User: The target is a cupin domain-containing protein from Roseicella, possibly a single domain of it: MHSHQVIDGTHLCFSDRCGTTARVAAQHRRQTATGPQDPKGRYAMDDVTIRPAAGRTTKPAPAASFTGTVLQDSLATPEAPSRTSATLVTFTPGARTNWHHHKTRQVLVATHGTGMVQVKGKPPRWLRAGDVAVVPPGIVHWHGAIAGQLFAHISFVETDGPDNTTWLEPVEEAEYRSVAVAPEG

The starting binder is a nanobody, numbered sequentially along its chain: QVQLQESGGGLVQAGGSLRLSCAASGTIFPINWMGWYRQAPGKERELVAGINNEGYANYADSVKGRFTISRDNAKNTVYLQMNSLKPEDTAVYYCAVVTLERSRSGRQYLYWGQGTQVTVSS

Computed backbone of the complex, before any changes:
Amino acid sequence: MHSHQVIDGTHLCFSDRCGTTARVAAQHRRQTATGPQDPKGRYAMDDVTIRPAAGRTTKPAPAASFTGTVLQDSLATPEAPSRTSATLVTFTPGARTNWHHHKTRQVLVATHGTGMVQVKGKPPRWLRAGDVAVVPPGIVHWHGAIAGQLFAHISFVETDGPDNTTWLEPVEEAEYRSVAVAPEG
Amino acid sequence: QVQLQESGGGLVQAGGSLRLSCAASGTIFPINWMGWYRQAPGKERELVAGINNEGYANYADSVKGRFTISRDNAKNTVYLQMNSLKPEDTAVYYCAVVTLERSRSGRQYLYWGQGTQVTVSS
Repeated sequence: MHSHQVIDGTHLCFSDRCGTTARVAAQHRRQTATGPQDPKGRYAMDDVTIRPAAGRTTKPAPAASFTGTVLQDSLATPEAPSRTSATLVTFTPGARTNWHHHKTRQVLVATHGTGMVQVKGKPPRWLRAGDVAVVPPGIVHWHGAIAGQLFAHISFVETDGPDNTTWLEPVEEAEYRSVAVAPEG
Repeated sequence: QVQLQESGGGLVQAGGSLRLSCAASGTIFPINWMGWYRQAPGKERELVAGINNEGYANYADSVKGRFTISRDNAKNTVYLQMNSLKPEDTAVYYCAVVTLERSRSGRQYLYWGQGTQVTVSS
């Protein structure tokens, strides 16, 4: 009822018994679950999980794979049978990824500001909040903020193992500046 | 429809110069980026030079110091001044432009020219 005490007669509530009951419930979940759950999460999916924005931990992106300050918030991690990985990525002005490609397609949903995506050897393309870019598997590209503006997008990839992404060289400053400015109009 | 008209190609001896032009007509949207690509026989099309609406340019390593890209925004025209030409610069040269609607739709358009042949004899 309220959270504590139950009665043993039955139930059980009680500080030690409530702790014991909680431990029994935890043990029961472990006992009824088949071993380590490589197809994990199946019983945890009997209701929706809400992950409040205020509870997310923001982490800097790896400096080896990005230029400038880039921040990442994990939104969804793969849990079998789901392979979905979703990350909110925030680029400070001038910040961008290295050239890279994925084994699976990458979907970028712009949420804030104006950014750039460019496939190697192709003309540049802008992303504005609400725009979606779909980059096919194996296609070398980069994305990031235009100069002078913060940019954020959600990145969706399907994880095909720990080496889904191949990171290449940084986008040089002169190359970046030749494309990543605010569009006129 | 936007139309791109390249001109200025031709046959030139090694060490010579050519100036390519590409005029864009029929657009009601700003041209946000303009570039030159080239494709030699048996090779993939490659970027030669690009220039944004603020005049910042980027060049392929193979042409740095020899080629200069510029644009005239009043005429919607991009130029490629090609100096110290080498036989390996022989290719069909293509103009490309990117336009972006300011409207709520925000559509982006990429246009390619039909190409102009540059042949550099040894």

Where does it sit?

Advisor: Every structure and binding effect here is computed, and none is measured. The nanobody covers the target's G121 to R128, a loop running into a strand, and its C-terminal helix and tail, A174 to G185.

The binder's W33, Y37, L110 and W112 gather around target P123. Its CDR2 follows the helix, N32 in CDR1 lies between target W126 and the tail, and CDR3 reaches along the strand to R128.

User: What happens with N53H, R107K and Q108P together?

Advisor: They are predicted to weaken binding sharply, and no reliable pose emerges. In the parent sequence, CDR2's N53 rests against target E184, while CDR3's R107 only grazes R128. Q108 lies along target R125 and W126 and hydrogen-bonds to the W126 backbone. Proline cannot donate a hydrogen bond and restricts the loop, making it a plausible culprit, though the swaps are not separated.

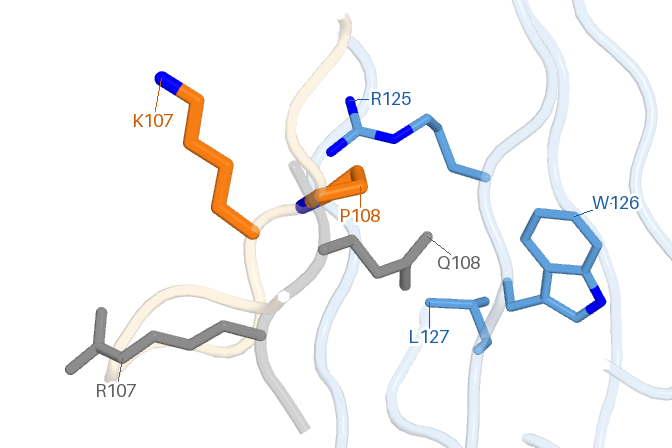
Q108P and R107K laid onto the earlier pose near target R125, W126 and L127, with old side chains gray, new ones orange and the target blue. Dashes in these pictures mark polar contacts in a single prediction; a bond that most other predictions lack is treated as absent in the text.

User: And I31F, A57T and Q108Y?

Advisor: Again binding is predicted to weaken greatly, with no dependable pose. The binder's I31 has no lasting target contact, and A57 just brushes target A174 and S178. Both steps replace Q108, suggesting that its slim, polar side chain suits the strand better than a ring, but the other swaps could contribute.

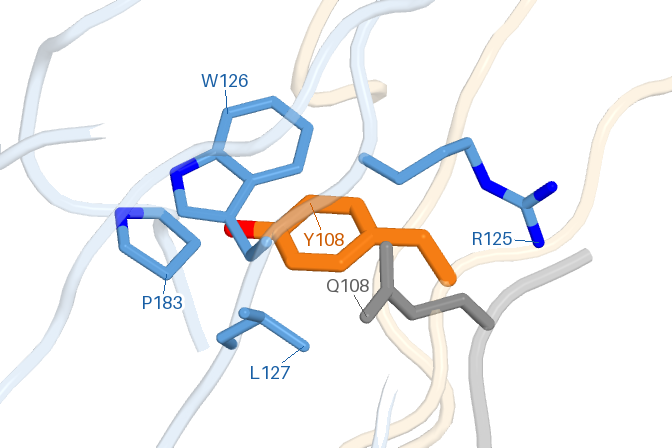
Q108Y laid onto the earlier pose beside target R125, W126, L127 and P183.

User: What about Y56S, R102Q and S105D?

Advisor: Predicted binding is essentially unchanged. In CDR2, the small serine gives up tyrosine's packing against target R177. In CDR3, Q102 only skims target G185, which arginine lay against, and position 105 stays clear of the target. The binder also loses N32's hydrogen bond to target E184 and Q108's contact with R125, so these look dispensable. The parent sequence stays.

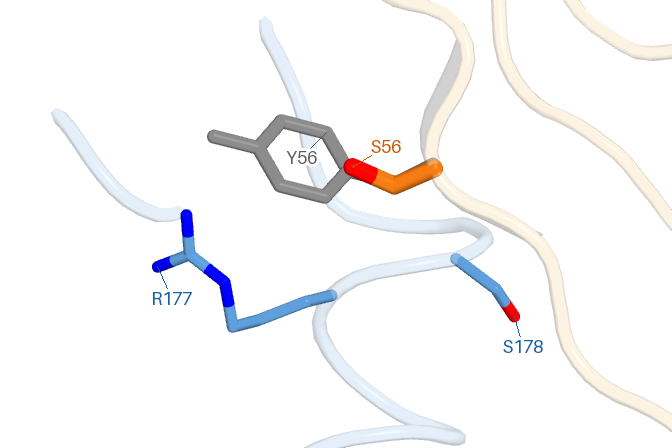
Y56S beside target R177 and S178.

User: What does R107W do alone?

Advisor: It is predicted to weaken binding, so it is dropped. The arginine hardly reaches target R128, and the tryptophan makes no stable contact. The contacts do not explain the loss, though a large greasy ring may suit this part of CDR3 poorly.

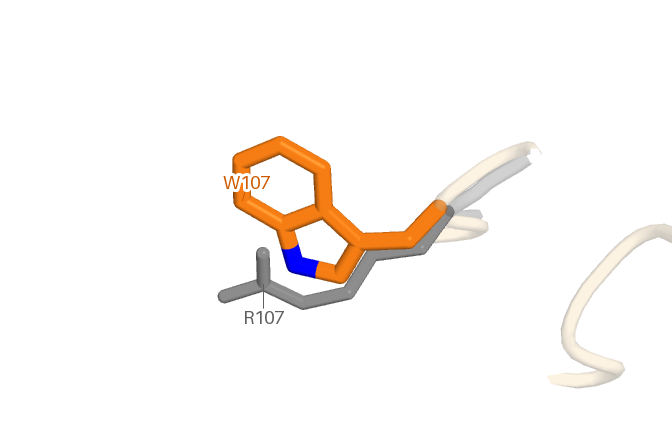
R107W, with no target residue close enough to be drawn.

User: How does L110E fare?

Advisor: This swap is predicted to strengthen binding, and it joins the parent sequence. Glutamate keeps leucine's contact with target P123, and the binder's N58 gains one with A174. The new negative charge sits near target K122 and R125, so electrostatic attraction is a reasonable explanation, although no new salt bridge appears at this step.

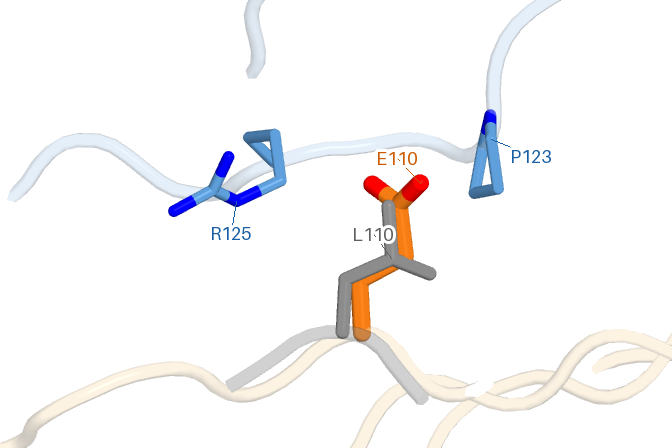
L110E next to target P123 and R125.

User: From there, what about A57S, L100Y and E101D?

Advisor: They leave predicted binding about level and are not kept. In this parent sequence, CDR3's L100 rests on target P183. Tyrosine adds contact with W126 and a hydrogen bond to R128, while the binder's P30, N32 and R102 also gain contacts. S57 remains marginal, and D101 loses glutamate's faint touch on target G185. Why the richer interface brings no gain is unclear.

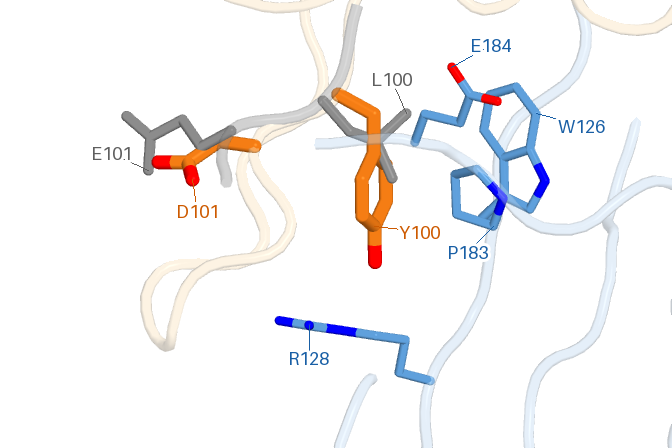
L100Y and E101D with target W126, R128, P183 and E184.

User: What about R104P by itself?

Advisor: No real change in binding is predicted, so the parent sequence stands. This CDR3 arginine has no persistent contact, and proline only grazes target R128. The loop seems to tolerate the stiffer residue.

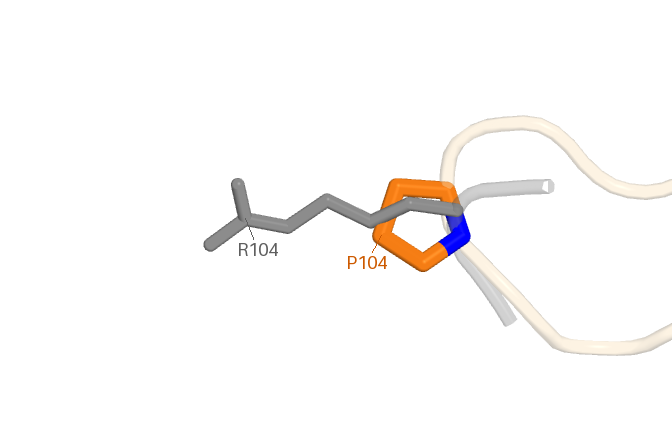
R104P, with the old binder laid onto the new pose and no target residue near enough to be drawn.

User: And Y56G, N58P and L100D?

Advisor: That combination is predicted to weaken binding severely. G56 loses the packing against target R177, and P58 trades target A174 for S178 while keeping E175. D100 forms a salt bridge with target R128 but leaves P183, and the binder's E110 pairs with K122. The ion pairs may fail to repay lost nonpolar contact, or glycine and proline may unsettle CDR2.

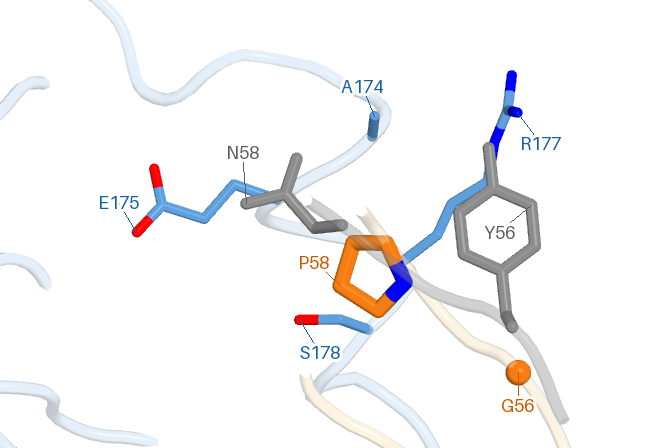
N58P and Y56G along target A174, E175, R177 and S178.

User: What comes of A57P, L100F and R104P?

Advisor: Together they are predicted to strengthen binding, and all three enter the parent sequence. F100 extends leucine's contact with target P183 to W126 and R128, a good setting for a flat nonpolar ring. P104 now lies against target P183, E184 and G185, and its backbone hydrogen-bonds to R128. P57 still only brushes the helix, but the binder's N52 gains a backbone-to-backbone hydrogen bond with target S178.

R104P alone was neutral, so the gain presumably needs one or both of its companions.

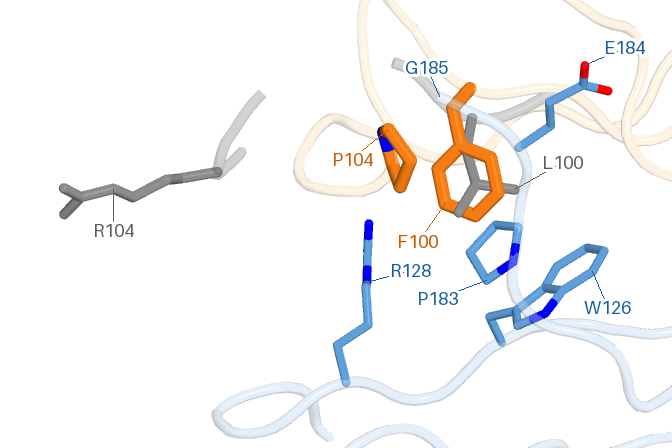
L100F and R104P among target W126, R128, P183, E184 and G185, with the old binder laid onto the new pose.

User: What does Y111S do?

Advisor: Predicted binding holds roughly steady, and the swap is not kept. Neither residue at this CDR3 position engages the target consistently. The binder's P104 slips off target P183 and G185 at no evident cost.

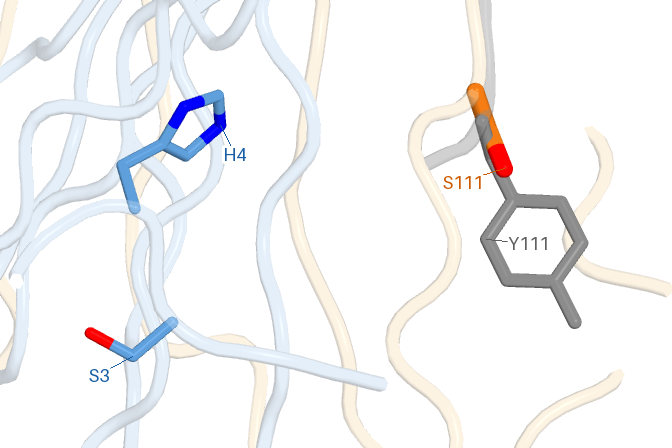
Y111S with target S3 and H4.

User: How about N32Y, Q108S and E110A?

Advisor: A large weakening of binding is predicted, with no trustworthy pose. In the parent sequence, N32 fits against target W126 and P183 and hydrogen-bonds to the E184 backbone, so tyrosine may crowd that space. Serine may be too short for Q108's bond to the target W126 backbone. Alanine removes the salt bridge that E110 now makes with target R125. Any of these could be responsible.

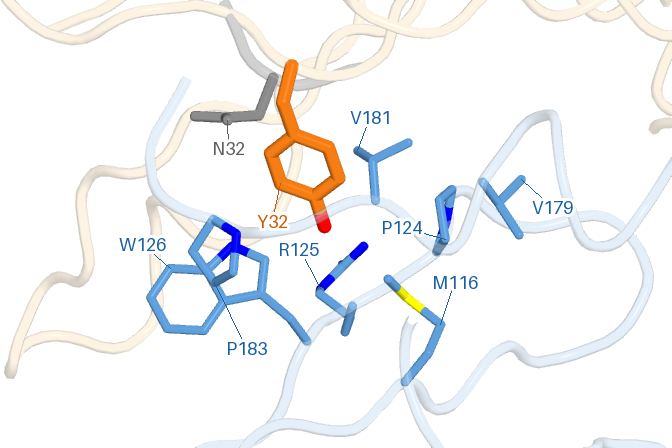
N32Y amid target residues including P124, W126, V181 and P183.

User: And N53R?

Advisor: It makes little difference to predicted binding, so N53 stays. Asparagine's hydrogen bond to the target A182 backbone gives way to packing and a salt bridge with E184. Meanwhile, the binder's N32 loses its bond to target E184, and P104 leaves P183. The gains and losses appear to cancel.

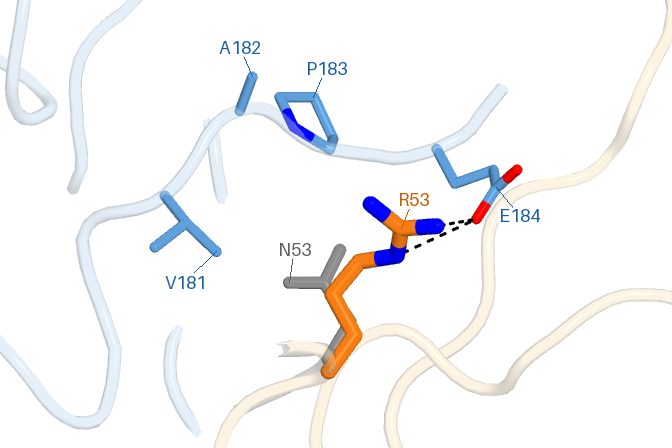
N53R beside target V181, A182, P183 and E184.

User: What about N52G, P104D and R107I?

Advisor: These are predicted to weaken binding heavily. G52 keeps the backbone bond with target S178 but loses asparagine's bond to the R177 backbone and its packing on S178 and V181. The binder's N53 and Y56 lose contacts too. D104 gives up proline's hold on target R128 and the tail, perhaps repelled by E184, while position 107 stays out of contact. Both CDR2 and CDR3 loosen, so the blame cannot be assigned.

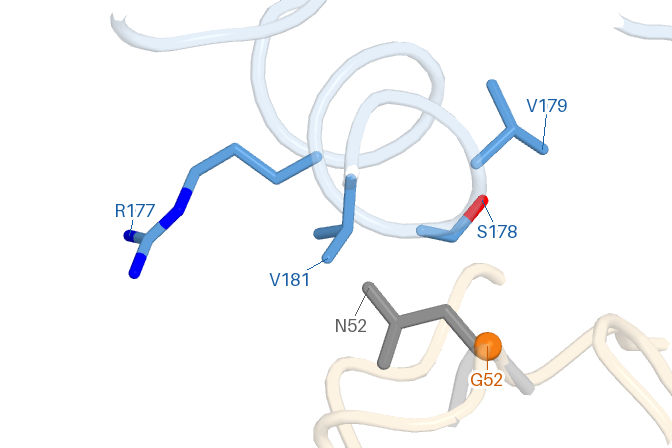
N52G facing target R177, S178, V179 and V181.

User: What does P30V change?

Advisor: Binding is predicted to stay much the same, and the parent sequence is retained. Valine, also small and nonpolar, rests against target E184 as this CDR1 proline does. Hydrogen bonds from the binder's N52, N53 and P104 to target S178, A182 and R128, respectively, disappear, suggesting that they are not essential.

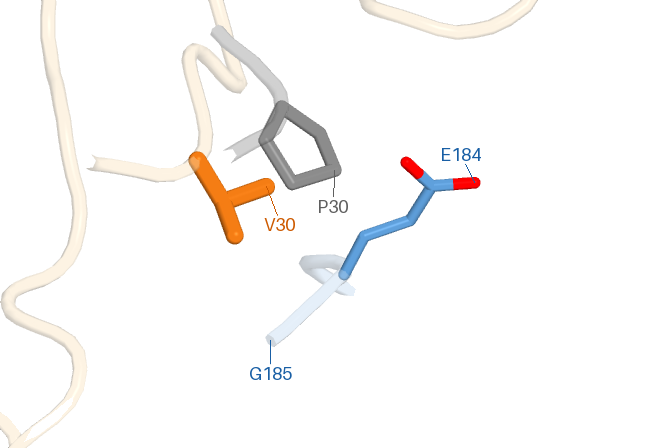
P30V near target E184 and G185.

User: And W33M?

Advisor: This single swap is predicted to weaken binding drastically, leaving no credible pose. CDR1's W33 spans target P123, P124 and V179, joining the proline patch to the helix. Methionine is hydrophobic too, so the broad, rigid face of tryptophan is probably what matters.

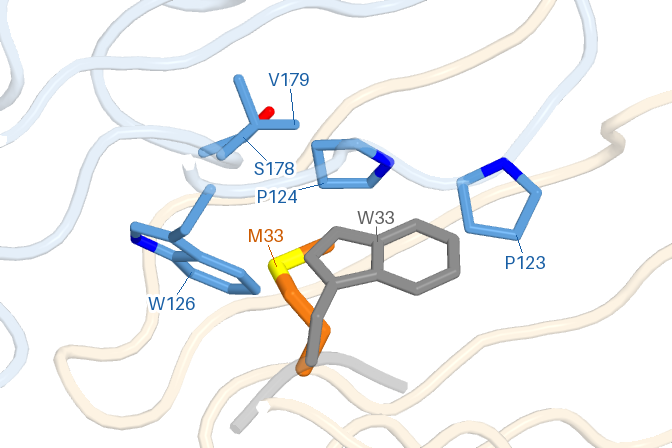
W33M among target P123, P124, W126, S178 and V179.

User: Which design is best overall?

Advisor: The one carrying A57P, L100F, R104P and L110E, which has a confident modelled interface and is predicted to bind far better than the start: QVQLQESGGGLVQAGGSLRLSCAASGTIFPINWMGWYRQAPGKERELVAGINNEGYPNYADSVKGRFTISRDNAKNTVYLQMNSLKPEDTAVYYCAVVTFERSPSGRQYEYWGQGTQVTVSS

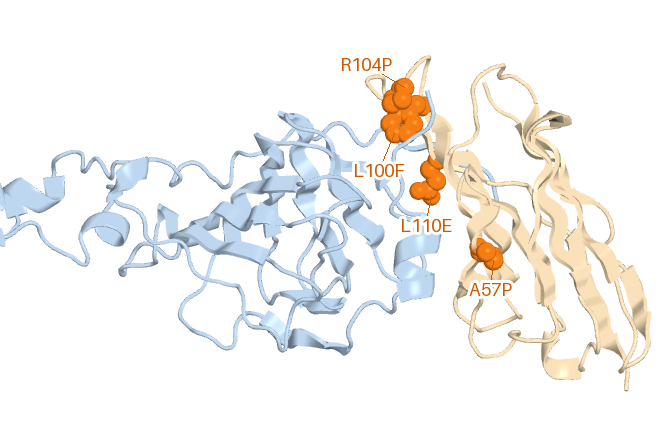
The whole final complex, with the target pale blue, the binder pale orange and side chains that differ from the start as orange spheres.

User: So what does this target want from a binder?

Advisor: The predictions favor tryptophan at 33 over target P123 and P124, with Y37 and W112 alongside, and glutamate at 110 near target K122 and R125. Those two choices are supported by single swaps.

Combined swaps give weaker evidence for the rest. They favor phenylalanine at 100 against target W126, R128 and P183, together with prolines at 57 and 104. They also favor keeping the compact amides N32, N52 and Q108, which hydrogen-bond to the target's backbone. Binder positions 30, 53 and 111 look more forgiving.

The predictions argue against methionine at 33 and tryptophan at 107 and, less certainly, against aspartate at 100 or 104, glycine at 52 or 56, and replacing Q108. An extra salt bridge or hydrogen bond does not by itself ensure stronger predicted binding.